User: The target is a putative pre-16S rRNA nuclease from a candidate division KSB1 bacterium: MNPTSEPLRSGERVLALDYGQKRVGVAISDVLLLMAHGRETWHYRSQRELLERVQEFAKQESVGLIVVGLPRNMDGTEGEMSQKVRAFVAALEEHVRVPVIVWDERLSSLQAQRTLTGLGKTVRQQRQIVDQLAAVFILQSYLDSLATQRNRSA

The starting design is a 69-residue minibinder: MSQSERDYEGVAQLLPAFIPLFLRVAGRQIRLGVSEEYIREYIDGSLDIIKQLIQMLEDIRAEIEEERQ

Structure prediction before any mutation:
């Protein structure tokens, strides 16, 4: 994983996406890059619709970096969903003007990751909060890592 | 163990995963002197997440009770 080497500009935020085929969980940072806020779950009908929505949201919220969660199996290998995420990231990189990186979801919380992937049909009507929470875990893990890198550079 | 029971256990584990993160982040913002408006927004959003998780647990418990009857 290669975090962006280009520093975020003052006032820019980090956007995190929990990518799914029909829904995307969304979290965004504060301008101080300290706290991950869950925003909503976006439902989309086409990849083009999703790409345009991300671009618009990134402009509206002054996003300087987009982080997309990369799911992995518990043994660290990538599966089919990981490949779909990487394809989405490639398309997004061509569509937006800010850097896009993947973030290994295991770096956030293995317990939460296992829980989220194991939920059955019974909770699907409440999946909006689950997708938002997944994006929050991704983003907060990234923000914590960024803070650690800043301290080591001093 | 039924799927509803597995779902209950899973959602119940999201609370101990989220609450410590929420408390740690909120506490750090207070120590850094972040403005009250930012901290309040974060607290309100985090409490809403917790309320929704609790509601999910209540819904699943009701399903488990129906399955057992």

How does it sit?

Advisor: Two binder helices lie against the target. In the first, Leu14, Phe18 and Leu21 cover a hydrophobic helical surface around target Leu133 and Phe137, while Arg24 and Arg28 pair with target Asp144. In the second, Tyr38, Glu41 and Tyr42 meet the stretch from target Val31 to His37, and Ile49 and Leu53 reach target Leu133. Every structure and change in binding described here is computed, not measured.

User: After Arg24→Asp, how well does it bind?

Advisor: Probably better than before, so this becomes the parent, the design that new swaps build on. Position 24 loses its salt bridge to target Asp144, and binder Asp59 its hydrogen bond to target Gln126, while binder Tyr38 gains target Asp30. These contacts don't readily explain the gain.

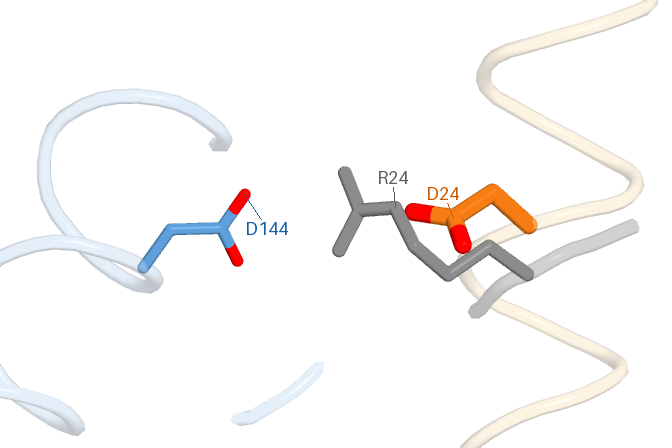
Arg24→Asp beside target Asp144, with the old side chain gray, the new one orange and the target blue. In every panel, a dashed line is a polar contact in that particular model; some don't hold up in repeat predictions, and the text doesn't count them.

User: What's the verdict on Tyr38→Trp?

Advisor: Unfavourable, with much weaker predicted binding. Tyrosine rests against target Asp30, Val31 and Leu32, but tryptophan keeps only Val31. The larger ring may fit this loop poorly.

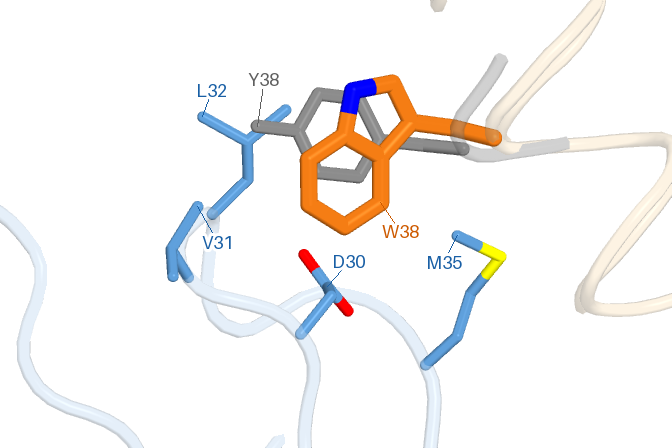
Tyr38→Trp with target Asp30, Val31, Leu32 and Met35.

User: Is Leu53→Tyr enhancing, neutral or detrimental?

Advisor: Strongly detrimental, as predicted. The parent's leucine lies against target Ile129, whereas the variant cannot be placed reliably. A long ring with a polar tip may crowd this aliphatic contact.

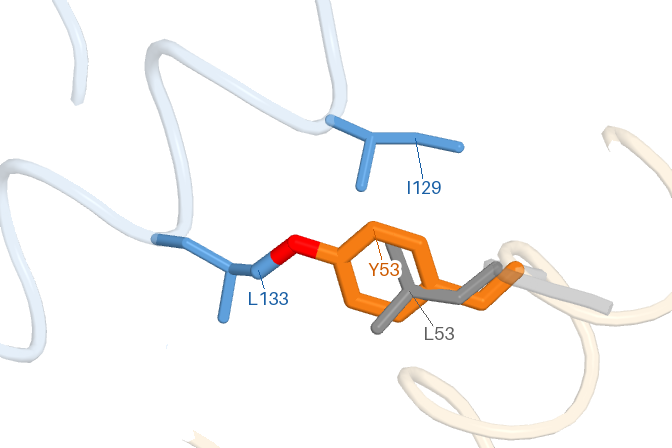
Leu53→Tyr with target Ile129 and Leu133.

User: Do Gln13→Ala, Leu14→Phe, Arg28→Lys and Glu41→Asp together reduce affinity?

Advisor: Yes, predicted affinity falls sharply. In the parent, Gln13 grazes target Gln111 and Thr115, Leu14 nestles among target Thr115, Leu119 and Leu133, Arg28 pairs with target Asp144, and Glu41 meets target His37. No dependable complex emerges, and this round cannot single out a cause.

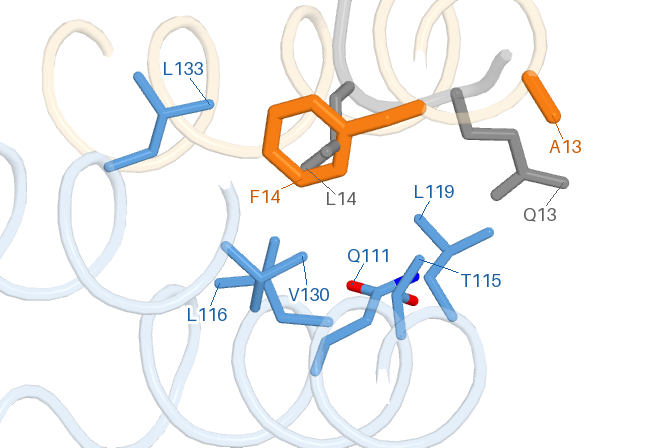
Leu14→Phe and Gln13→Ala near target Gln111, Thr115, Leu119 and Leu133.

User: Tag Gly10→Ala as better, worse or a tie.

Advisor: A predicted tie. Glycine, in the first helix, only brushes target Thr115 and Leu119, while alanine's methyl settles against Leu119. Alanine generally suits helices, but the parent keeps glycine.

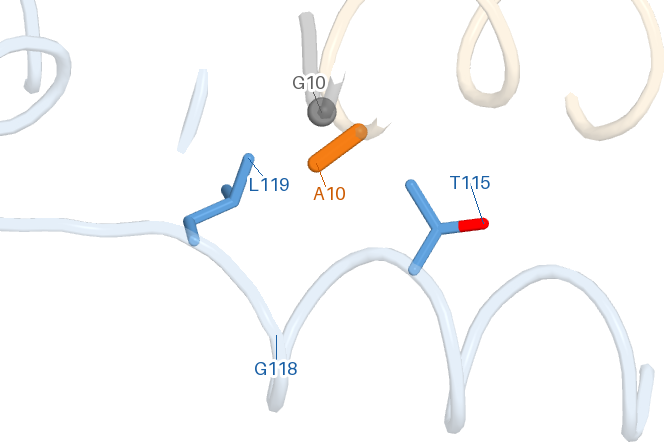
Gly10→Ala with target Thr115, Gly118 and Leu119.

User: Imagine the parent with only Glu41→His. How would affinity compare?

Advisor: It is expected to be far lower. Glutamate lies against target His37, which the new histidine hardly reaches. A salt bridge appears between binder Glu63 and target Arg127 without making up the loss. Glutamate's flexibility or charge may suit His37 better.

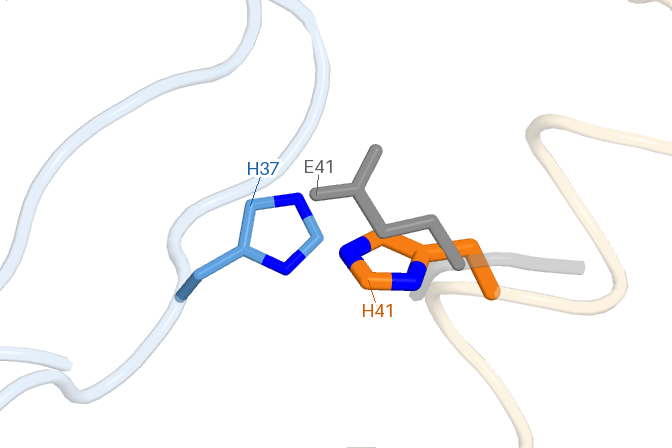
Glu41→His beside target His37.

User: How well does it bind after Gln13→Pro, Leu21→His, Ile49→Ala and Glu63→Asp?

Advisor: Probably far less well, and its placement is uncertain. The parent's Leu21 covers target Phe137 and Gln140, Gln13 and Ile49 make glancing contacts, and Glu63 has no lasting partner. Proline could disrupt the first helix, and histidine is polar for that patch, but neither is tested alone.

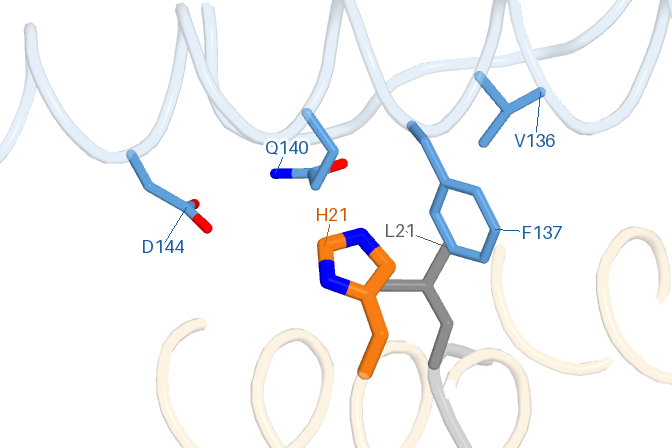
Leu21→His with target Val136, Phe137, Gln140 and Asp144.

User: What's the verdict on Val25→Asp?

Advisor: Unfavourable, with a large predicted loss. Valine touches target Met35 and Gln140, and aspartate keeps only Met35. The binder moves, with Tyr38 leaving target Val31 and Leu32, and Glu41 leaving target His37. Putting a charge against methionine plausibly unsettles this whole end.

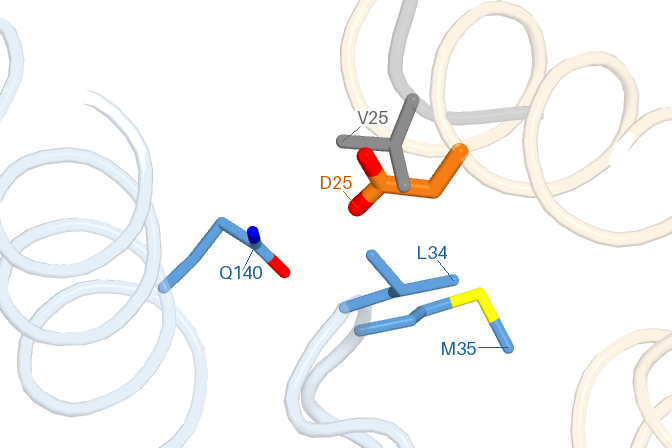
Val25→Asp with target Leu34, Met35 and Gln140.

User: How would you classify Ile60→Trp?

Advisor: Neutral in the prediction, so isoleucine stays. Neither side chain, far along the second helix, keeps hold of the target, which may explain the tolerance. The binder does reposition, letting its Gln13 hydrogen-bond to target Arg114 and the Gly120 backbone, for no net benefit.

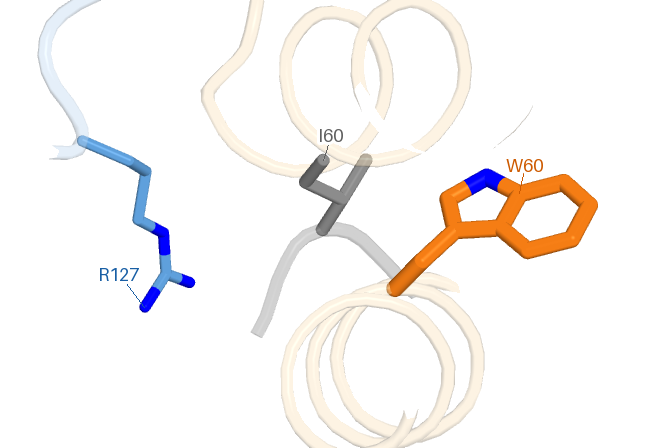
Ile60→Trp near target Arg127.

User: Do Leu21→Met, Val25→Leu, Tyr38→Trp and Tyr42→Asn reduce affinity?

Advisor: Yes, modelled affinity drops greatly. Met21 and Leu25 keep their predecessors' partners. Trp38 trades target Val31 and Leu32 for Met35, and Asn42 hydrogen-bonds to target His37 but gives up Met35. Binder Glu41 gains a salt bridge to target Arg39, while binder Arg28 loses its bridge to Asp144. Trp38 is a suspect, given its predicted cost alone.

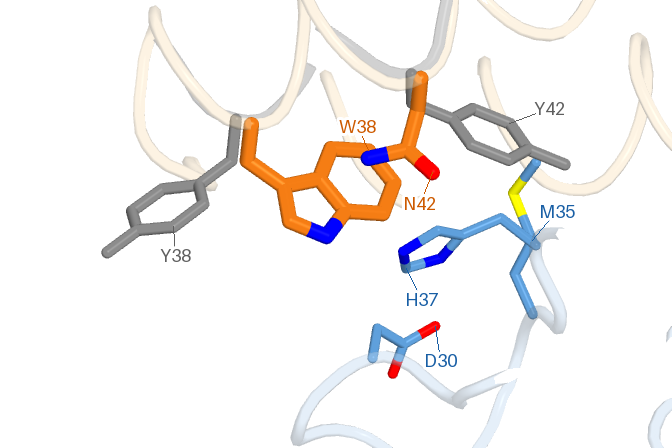
Tyr38→Trp and Tyr42→Asn with target Asp30, Met35 and His37, the old binder laid onto the new pose.

User: Better, worse or a tie for Leu14→Ile, Glu41→Arg, Tyr42→Phe and Leu53→Val?

Advisor: Much worse, by prediction, with no trustworthy arrangement to inspect. The two leucines normally meet the target's helical surface, including Leu133 and Ile129, while Glu41 and Tyr42 flank target His37. Isoleucine and valine branch near the backbone and favor helices less, and arginine reverses a charge. Any of these could contribute.

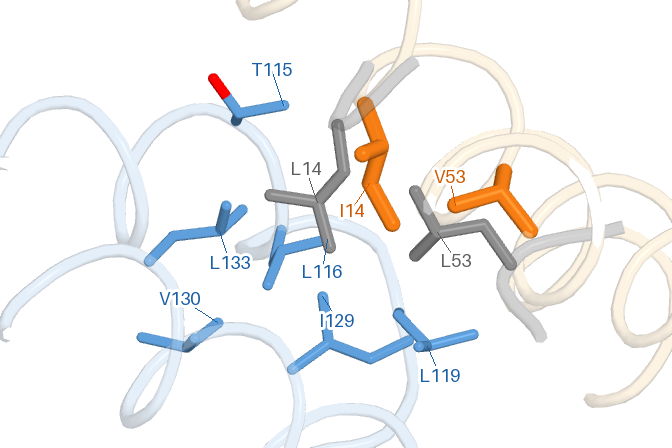
Leu14→Ile and Leu53→Val near target Thr115, Leu119, Ile129 and Leu133.

User: How would a version differing only by Leu21→Asn compare?

Advisor: Its computed affinity is much lower. Position 21 leaves target Phe137 and Gln140 for Met35 as the binder slides. Binder Leu14 moves from target Leu133 to Phe137, and binder Arg28 loses target Asp144. A short polar amide seems a poor cover for the aromatic ring of Phe137.

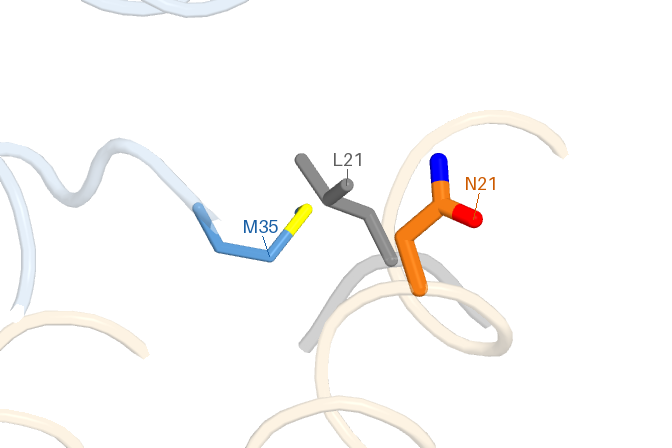
Leu21→Asn with target Met35, the old binder laid onto the new pose.

User: After Asp7→Glu, Arg28→Lys, Glu41→Gly and Glu63→Asp, how well does it bind?

Advisor: Probably much less well, and where it sits is unclear. The parent's Asp7 only skims the target around Leu119, and Glu63 is unattached. Glycine removes the side chain facing target His37, and lysine may alter the pairing with target Asp144, but their effects can't be separated.

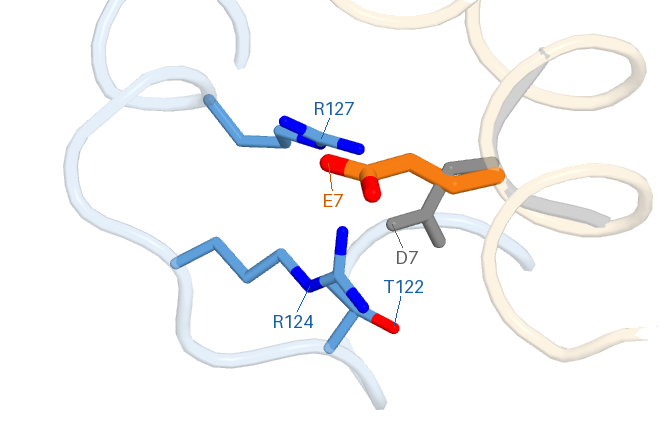
Asp7→Glu with target Thr122, Arg124 and Arg127, the variant laid onto the earlier design's pose.

User: What's the verdict on Met56→Tyr?

Advisor: Neutral, with predicted binding about unchanged. Methionine touches target Arg127 and Ile129, whereas tyrosine meets target Val123, Gln126 and Val130, and binder Asp59 regains its hydrogen bond to Gln126. This part of the second helix apparently accepts either set of partners. The parent keeps methionine.

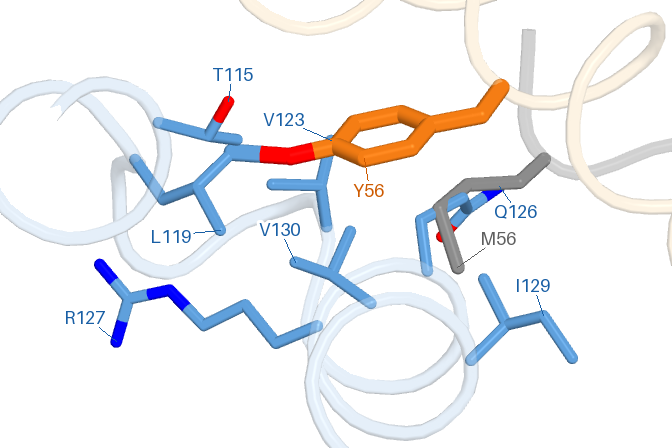
Met56→Tyr with target Val123, Gln126, Arg127, Ile129 and Val130.

User: Is Leu14→Phe by itself enhancing, neutral or detrimental?

Advisor: Severely detrimental in the prediction. Leucine fits among target Thr115, Leu119 and Leu133, but phenylalanine yields no convincing complex. Shape seems to matter beyond hydrophobicity, and this swap could suffice to explain the earlier combination containing it.

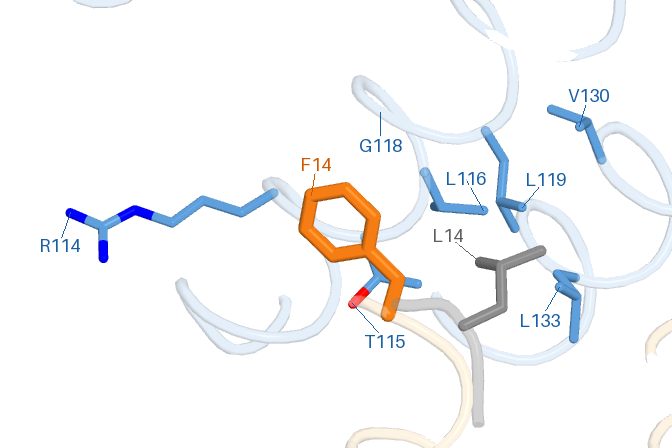
Leu14→Phe with target Thr115, Leu116, Leu119 and Leu133.

User: Does Phe18→Leu reduce affinity?

Advisor: Yes, it is predicted to fall steeply. Leucine keeps phenylalanine's contact with target Leu133 and even adds Phe137, but binder Leu14 loses Leu133. The ring may support the neighbouring packing in a way leucine cannot.

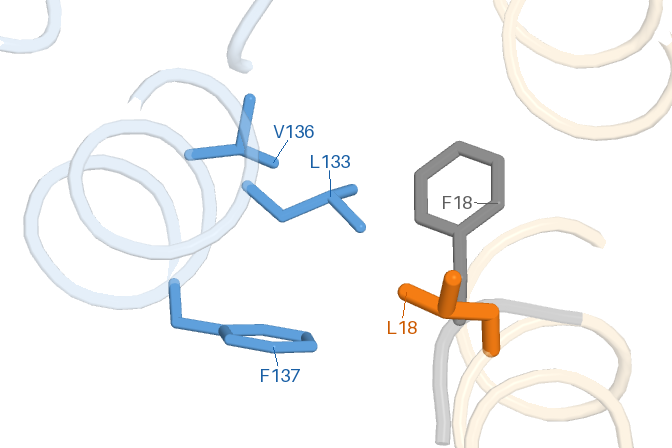
Phe18→Leu with target Leu133, Val136 and Phe137.

User: How would you tag Phe18→Val, Tyr42→His, Leu53→Ser and Ile60→Arg?

Advisor: Far worse, as modelled, and the binder's position is unresolved. The swaps shrink the side chains meeting target Leu133, Met35 and Ile129, and add a charge at the unengaged position 60. Lost hydrophobic surface is a plausible cause, though no one swap can be blamed.

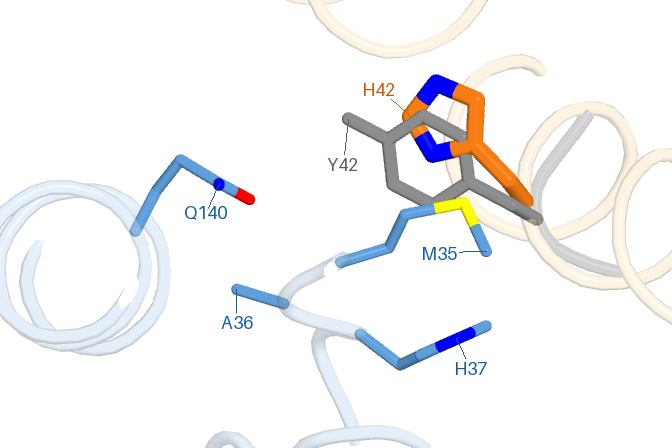
Tyr42→His with target Met35, Ala36, His37 and Gln140, the variant laid onto the earlier design's pose.

User: Imagine the parent with Gly10→Ala, Leu21→Met, Asp24→Arg and Gln29→Ala. How would it compare?

Advisor: Predicted affinity is higher, making this the new parent. Ala10 rests on target Leu119, Met21 keeps target Phe137 and Gln140, and Arg24 restores the salt bridge to target Asp144. Ala29 gives up glutamine's contact with target Leu34 and only grazes Met35. Nearby, binder Leu32 now meets target Leu34, and binder Val34 meets target Leu32. No single swap earns the credit: Ala10 alone was a tie, and removing Arg24 earlier helped.

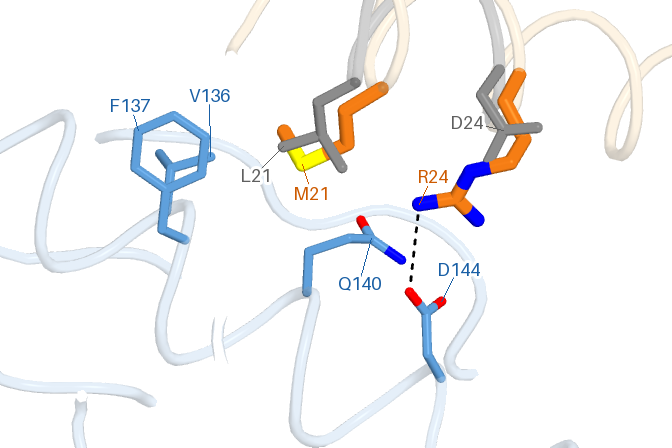
Leu21→Met and Asp24→Arg with target Val136, Phe137, Gln140 and Asp144.

User: Which design is best overall?

Advisor: That one, which is predicted to bind far better than the start, with a confidently modelled interface. With Arg24 restored, it differs only by Gly10→Ala, Leu21→Met and Gln29→Ala.

Its sequence is: MSQSERDYEAVAQLLPAFIPMFLRVAGRAIRLGVSEEYIREYIDGSLDIIKQLIQMLEDIRAEIEEERQ

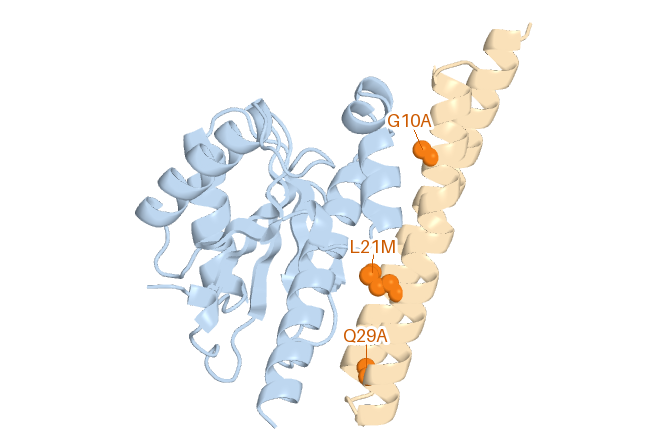
The whole final complex, target pale blue and binder pale orange, with side chains that differ from the start as orange spheres.

User: What does this target want from a binder?

Advisor: The predictions favor closely fitted hydrophobic side chains along the target's Leu133 and Phe137 surface: leucine at binder positions 14 and 53, phenylalanine at 18, and methionine or leucine at 21. Around target Val31 to His37, they favor binder Val25, Tyr38 and Glu41. Tyr42 also sits there, but is never changed alone.

Binder positions 10, 56 and 60 tolerate the substitutions tried, and the salt bridge from position 24 appears dispensable. The predictions argue against larger rings at 14, 38 or 53, leucine at 18, short polar or charged residues at 21 or 25, and histidine at 41.